# Reshaping a nanobody against a Strongyloidea protein-tyrosine-phosphatase

A tyrosine on a loop, just ahead of a proline and a second tyrosine in a helix, was the landmark of one patch on this Strongyloidea protein-tyrosine-phosphatase. All structures and binding outcomes described here came from computation, not from experiment.

Target sequence, possibly a single domain: MDYSLPGVEHPQHESLAFRSISAETLANEIRRLGPEGFNKRYVLVDCRYPYEYDGGHVKCAVNIHDQNELEGVFFPKDQNHPIWSRIPIFYCEFSQKRGPGMALALRSIDRIRNEFNYPKVDYAEMYLLDHGYRKFWNDGCYKVFPFRNSRPMWQCPLNNSLSPRVSGPSSMGVLWGADHESDIRFLNIIDYGRYG

Starting nanobody: QVQLQESGGGLVQPGGSLRLSCAASGSSISDYILGWYRQPPGKQREWVATITRGGRTHYADSVKGRFAISRDNAKNTVYLQMNDLKPEDTAVYYCNAAEDFRSSWGQGTQVTVSS

Predicted structure:
Amino acid sequence: MDYSLPGVEHPQHESLAFRSISAETLANEIRRLGPEGFNKRYVLVDCRYPYEYDGGHVKCAVNIHDQNELEGVFFPKDQNHPIWSRIPIFYCEFSQKRGPGMALALRSIDRIRNEFNYPKVDYAEMYLLDHGYRKFWNDGCYKVFPFRNSRPMWQCPLNNSLSPRVSGPSSMGVLWGADHESDIRFLNIIDYGRYG
Amino acid sequence: QVQLQESGGGLVQPGGSLRLSCAASGSSISDYILGWYRQPPGKQREWVATITRGGRTHYADSVKGRFAISRDNAKNTVYLQMNDLKPEDTAVYYCNAAEDFRSSWGQGTQVTVSS
């Protein structure tokens, strides 16, 4: 199986189930295809809690944090459903636990469903965003303008890189920025308990 | 697993107040990140408010300053106090309890703000 996107040299996770890609690789692919074209080729899965997703996420991402939803989403009864042709890309905040866990869960379901057609799987090519949403946001111009529900983000202000991207009274970019106190707080601020 | 049941919805005049409750059973809410979402007529469900396990709160801009989320772990209940209600707050309101790989949703309660 040949992967169509370049992987990072030193991924957080070594796995045969997925290839880890950089923030730059993901952002460039979204820019190259545009949101409509990207969604026709990929399904970008934000594996974080719903409030984290609603507070800001990578453009084009859908929120799936519950593994029990995977079979219904990726293996619908309708064999003509467009999801069958999509390439999954998973991420969470750091891509340390939830993102890799969801990717491995999808592969496990896929293998069980195809056990009598070995070595076939329905989602042979799939990706993990290396270092997750935090690194994607922190890398600056690699942002594909994180998009909160109903509130589009600003274009990357590389040509005006000193502006906070959203300097106007509408403040839409400020609401979605990493410096916005209401949505992107690291683990110390959010009582996650999930590393116990 | 946790099961959620909302109550407290109804018809209210603009400028009025309403308090929604979400009773949990099957598990303690102390282990969950809790939230309220709403679905206005003909629109997609949208996030309203979140309270973390540590008690920190987060609000959508459209409700900030008017709504308050709280939790009472002893009563296994989460609340949404809604003040200064506006017609655009009309929606079905849903309670959500989230953990690492799953979330649970209530059935929803209708809030109608109409003169």

The nanobody began without a reliable pose on the target. Each mutant was built from and compared with the baseline, the best design up to that point. Swaps always refer to the nanobody, which is numbered sequentially rather than by an antibody scheme.

## 1. T52R, R56H, E99M and F101T

Swapping T52R and R56H in CDR2, with E99M and F101T in CDR3, was predicted to impair binding. The swaps moved a positive charge and removed an acid and a phenyl ring, but neither design docked convincingly, so no contact explained the loss.

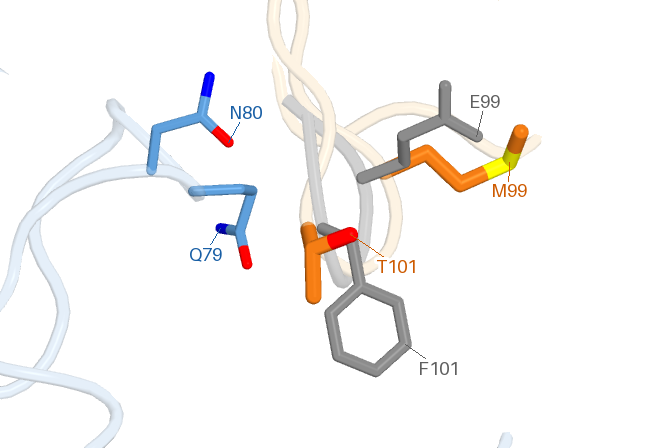
F101T and E99M near target Gln79 and Asn80, with the old binder overlaid on the new pose and old side chains gray, new ones orange and target residues blue. Each close-up shows one of several predicted models, with close polar atoms joined by dashes; the text counts only contacts that most of the models share.

## 2. R56L and F101K

The mutant pairing R56L with F101K underperformed in silico. It traded a positive charge in CDR2 for one in CDR3, and its placement stayed uncertain.

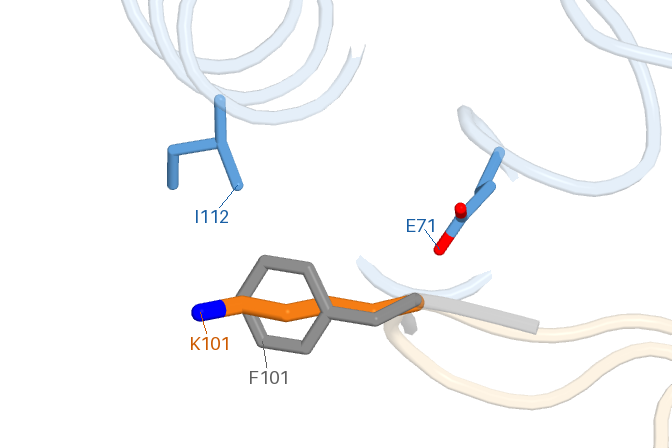
F101K near target Glu71 and Ile112, with the old binder overlaid.

## 3. A98Y and F101L

With A98Y and F101L, the nanobody was predicted to bind worse. CDR3 gained a ring at 98 and lost one at 101, without finding a dependable site for either side chain.

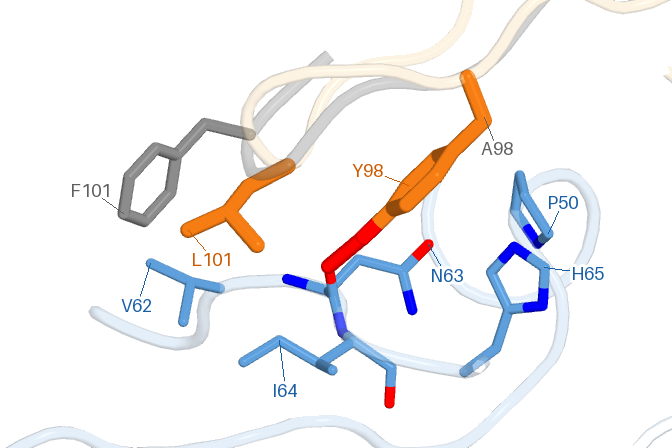
F101L and A98Y near target Pro50, Ile64 and His65, with the old binder overlaid.

## 4. I33A and T50M

I33A in CDR1 and T50M in CDR2 were together predicted to weaken binding. One swap trimmed a hydrophobic side chain and the other replaced a short polar one with a flexible thioether. Without a settled pose, neither could be singled out.

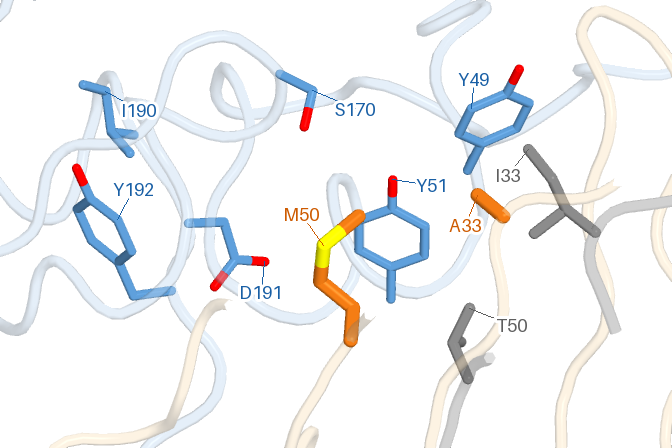
I33A and T50M near target Tyr49, Tyr51 and Tyr192.

## 5. S103R

On its own, S103R underperformed in silico. A long, charged side chain apparently suited this CDR3 position less well than a small hydroxyl, though the models gave no structural reason.

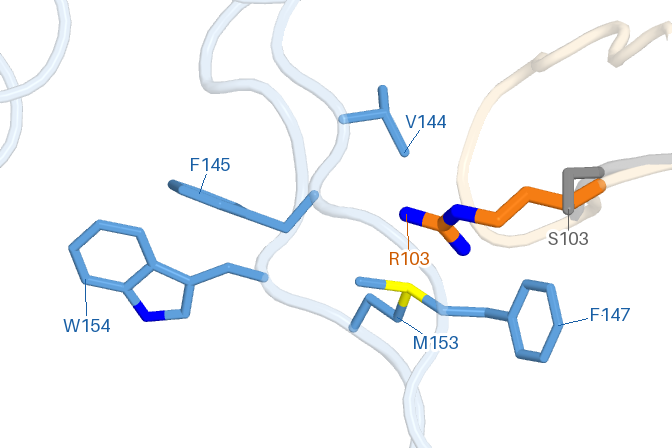
S103R near target Phe145, Phe147 and Trp154, with the old binder overlaid.

## 6. I33A, T52N, N96R and R102K

The combination of I33A, T52N, N96R and R102K was predicted to impair binding. It touched all three CDRs and added positive charge, but yielded no interface firm enough to interpret.

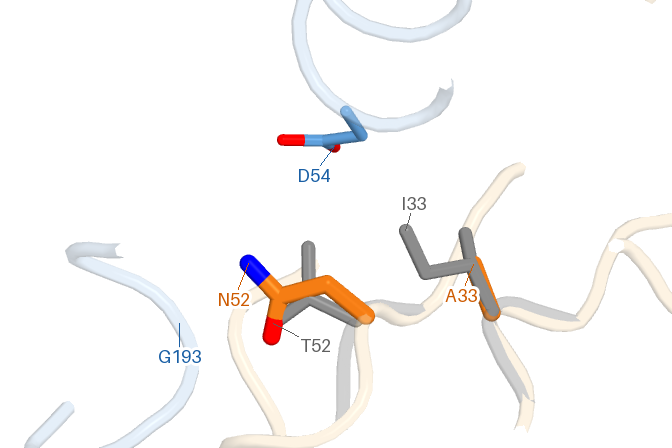
I33A and T52N near target Asp54 and Gly193, with the old binder overlaid.

## 7. R53H

R53H left predicted binding about the same. Replacing this CDR2 arginine with a shorter, mostly neutral imidazole did not settle the pose, and the swap was not kept.

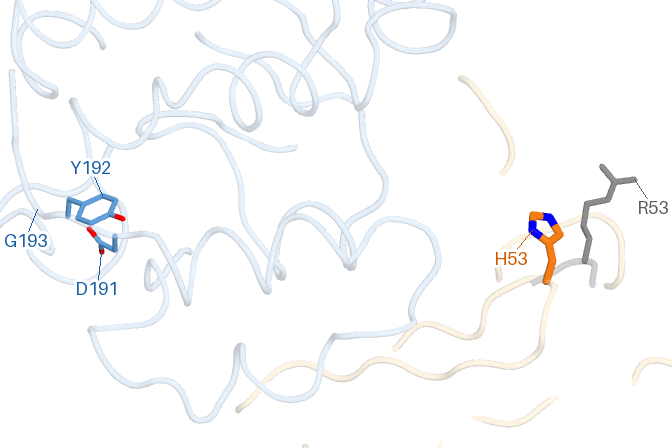
R53H near target Asp191, Tyr192 and Gly193.

## 8. I33D and D100T

A mutant carrying I33D and D100T was predicted to bind worse. In effect, an acid moved from CDR3 to a hydrophobic position in CDR1. Either end of that exchange could have been costly, and the docking was too uncertain to say which.

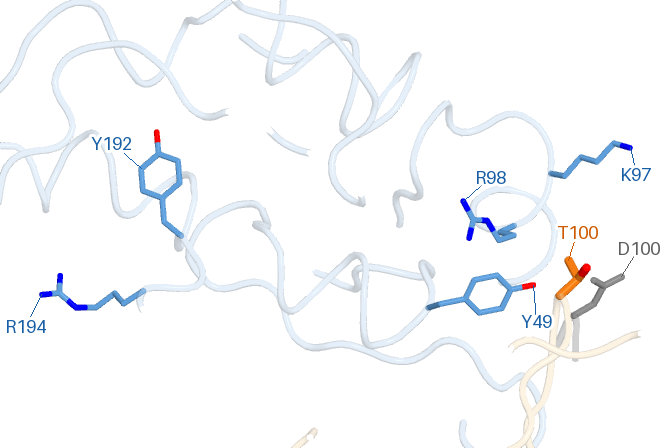
D100T near target Tyr49, Lys97 and Arg98.

## 9. S103Y

The single swap S103Y was predicted to weaken binding, again without a trustworthy pose. Since arginine had also lost to serine here, bulk was a plausible common cause, although tyrosine kept a hydroxyl.

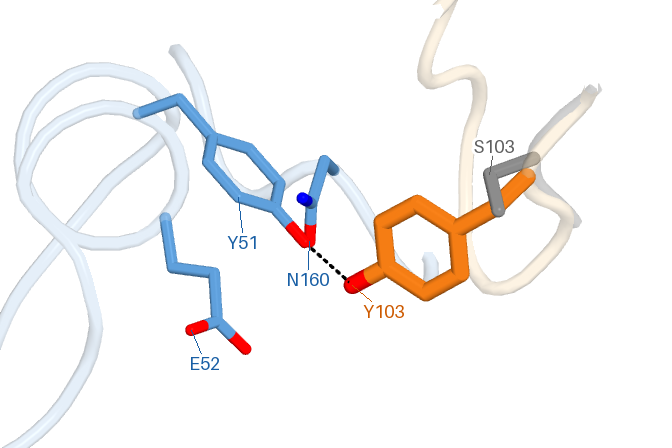
S103Y near target Tyr51, Glu52 and Asn160, with the old binder overlaid.

## 10. F101Y and S103R

Together, F101Y and S103R underperformed in silico, with no clear binding mode. Arg103 had already been unfavorable alone, so the result said little about adding a hydroxyl to the ring at 101.

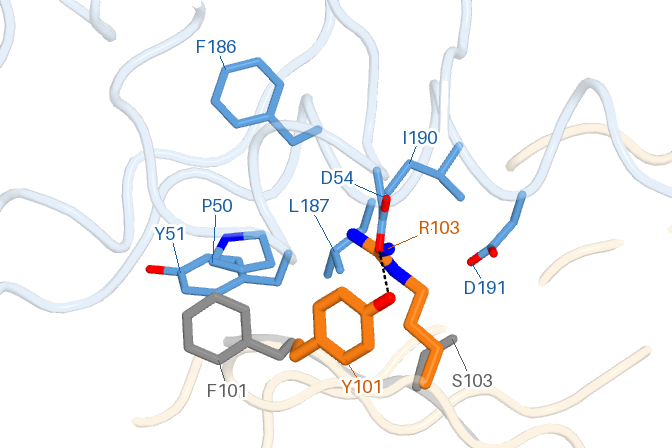
F101Y and S103R near target Pro50, Tyr51 and Phe186, with the old binder overlaid.

## 11. I33V, R56K, F101M and S103R

Combining I33V, R56K, F101M and S103R was predicted to impair binding. The first three swaps broadly preserved hydrophobicity or charge, but Arg103 could have masked their effects. The pose remained unresolved.

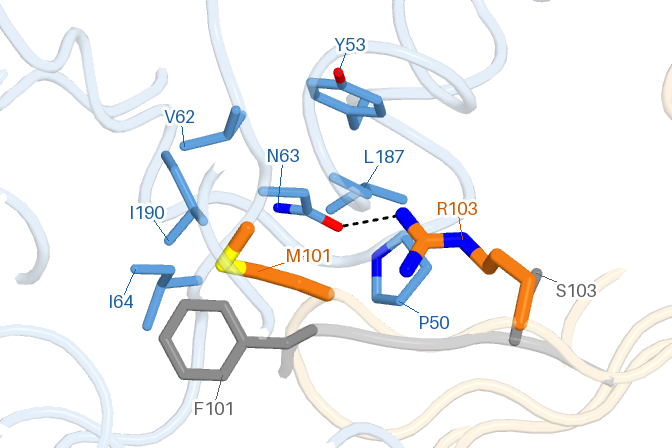
F101M and S103R near target Pro50, Tyr53 and Leu187, with the old binder overlaid.

## 12. E99I, D100S, F101H and R102K

After E99I, D100S, F101H and R102K, the nanobody was predicted to bind worse. This stretch of CDR3 lost both its acids, though no reliable contacts linked that change to the result.

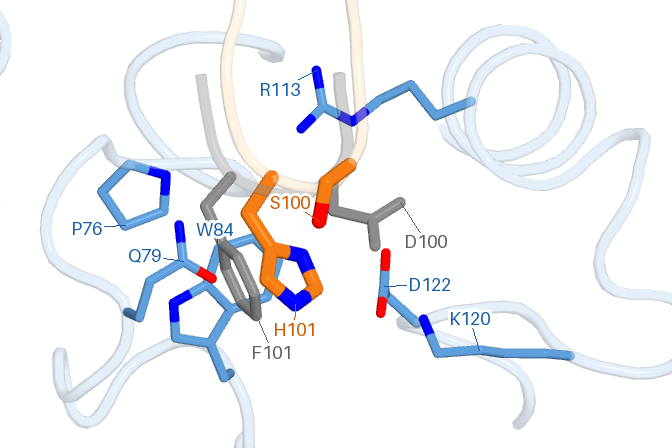
F101H and D100S near target Trp84, Arg113 and Lys120, with the old binder overlaid.

## 13. D100L, F101S, R102K and S103Y

Rewriting CDR3 with D100L, F101S, R102K and S103Y was predicted to weaken binding. The mutant lacked Asp100 and included the previously unfavorable Tyr103, but it did not dock consistently. The starting sequence remained the baseline.

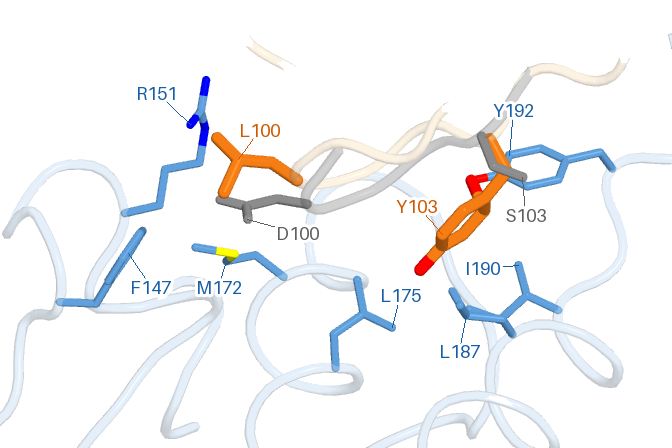
D100L and S103Y near target Phe147, Arg151 and Leu175, with the old binder overlaid.

## 14. F101V

F101V alone was predicted to improve binding and became the baseline. A credible pose appeared, in which Val101 made a backbone-to-backbone hydrogen bond with target Gln67 and lay against target Gln67, Arg98 and Met102.

Methionine and the aliphatic stems of glutamine and arginine make reasonable neighbors for a hydrophobic side chain. The hydrogen bond needed no particular side chain, so valine may have helped by letting the loop settle. Every earlier swap at 101 had come with others, leaving this the only clean comparison with phenylalanine.

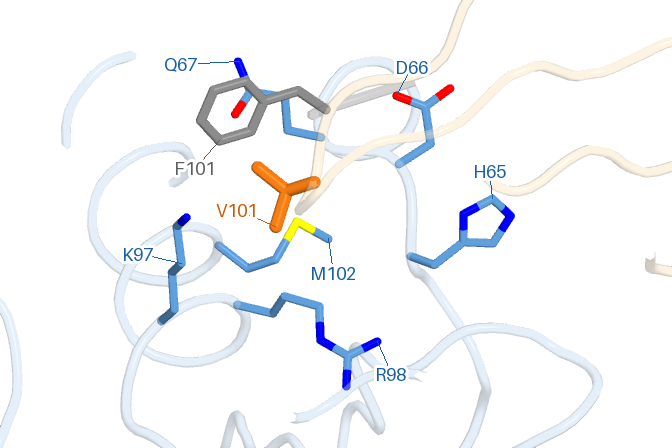
F101V among target Gln67, Lys97, Arg98 and Met102.

## 15. I33P and R56E

The mutant with I33P and R56E was predicted to bind far worse, and the defined pose disappeared. In the baseline, Ile33 had rested against target Tyr49, whereas Arg56 had no lasting partner. Proline may have distorted CDR1 and spoiled that packing, but the charge reversal at 56 could also have contributed. Neither swap was kept.

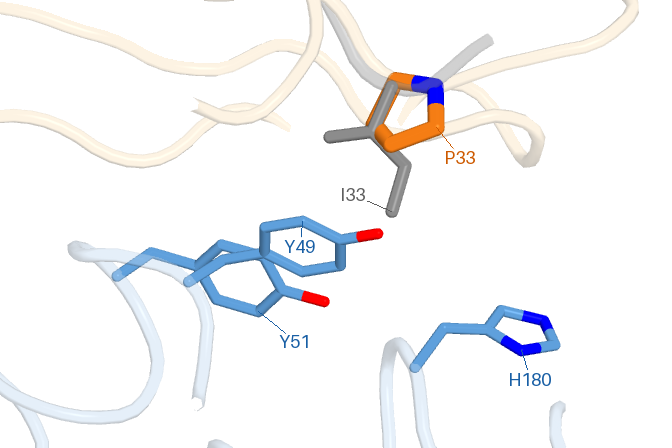
I33P near target Tyr49, Tyr51 and His180, with the mutant overlaid on the baseline pose.

## 16. R56S and V101W

R56S with V101W outperformed the baseline in silico, and both swaps were carried forward. Position 56 made no persistent target contact as either arginine or serine. Trp101 kept the backbone hydrogen bond to target Gln67 and the packing against Gln67 and Met102, while exchanging target Arg98 for Lys97 and Gly101. The pose shifted, and nanobody Ser103 gained a hydrogen bond to target Asp66.

A glycine in a helix leaves room for a flat indole, which can also lie along a lysine's stem. That made tryptophan the likelier contributor, though it was not tested apart from R56S. It also argued against small size as the reason valine had beaten phenylalanine.

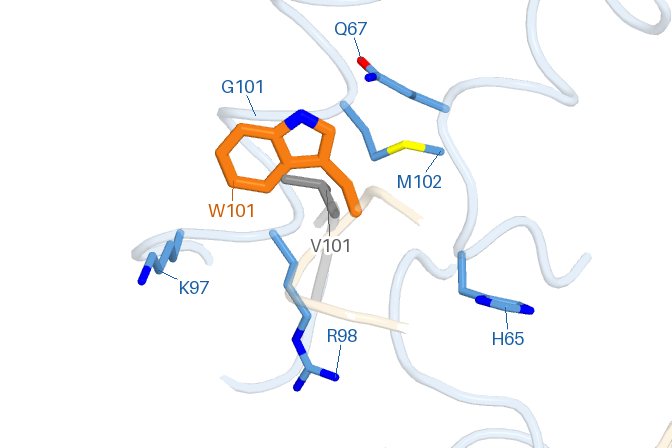
V101W among target Gln67, Lys97, Gly101 and Met102.

## 17. I33V, L34M, G54E and E99W

Adding I33V, L34M, G54E and E99W was predicted to strengthen binding, and all four were kept. Val33 sat against target Tyr49 as isoleucine had, and Trp99 only grazed that tyrosine, like the glutamate before it. Positions 34 and 54 had no stable target contacts before or after. The contacts therefore did not explain the gain, and no single swap could take the credit.

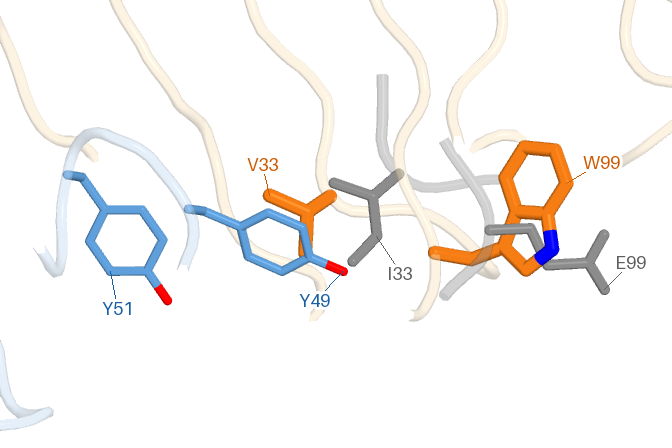
I33V and E99W beside target Tyr49 and Tyr51.

## The resulting design

Mutant 17 was the best overall. It was predicted to bind far better than the start, with moderate confidence in its interface, and differed from it by I33V, L34M, G54E, R56S, E99W and F101W.

Final nanobody: QVQLQESGGGLVQPGGSLRLSCAASGSSISDYVMGWYRQPPGKQREWVATITREGSTHYADSVKGRFAISRDNAKNTVYLQMNDLKPEDTAVYYCNAAWDWRSSWGQGTQVTVSS

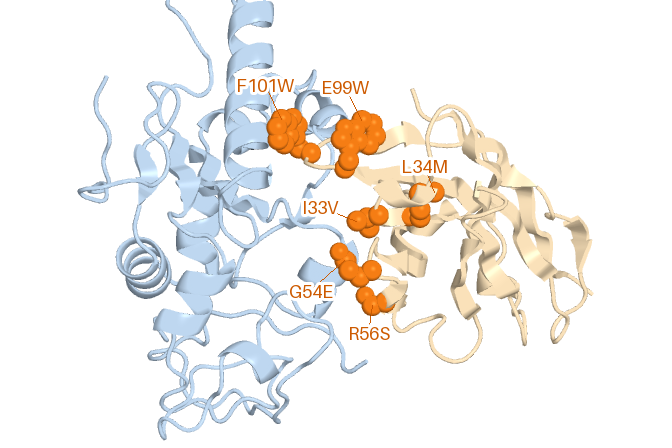
The whole final complex, with the target pale blue, the nanobody pale orange and side chains that differ from the start as orange spheres.

## What this target wanted from a binder

The predictions favored a CDR3 whose backbone hydrogen-bonded to target Gln67 through position 101. A hydrophobic side chain there, tryptophan in the best design, covered the surface around target Lys97, Gly101 and Met102. Beside it, the acidic Asp100 formed a salt bridge with target Lys97 and a backbone hydrogen bond to Tyr49. Small, polar Ser103 and framework Trp105 both hydrogen-bonded to target Asp66.

The modelled interface also relied on covering the target's tyrosine-proline-tyrosine patch. Compact, nonpolar Val33 and Ala98 met target Tyr49, while Thr50, Thr52 and His58 met Tyr51. Framework aromatics completed the cover, with Trp47 against target Pro50, Tyr51 and Asp54, and Tyr37 against Pro50 and hydrogen-bonded to His65. Most of these positions were never varied alone, so their best side chains remained unknown.

The predictions disfavored arginine or tyrosine at 103, at least in the starting sequence, and strongly disfavored Pro33 combined with Glu56. Every mutant that lost Asp100 also underperformed in silico, though always alongside other swaps. Framework Asp61 lay close to target Asp54, an untested like-charge pairing that suggested avoiding further acids there.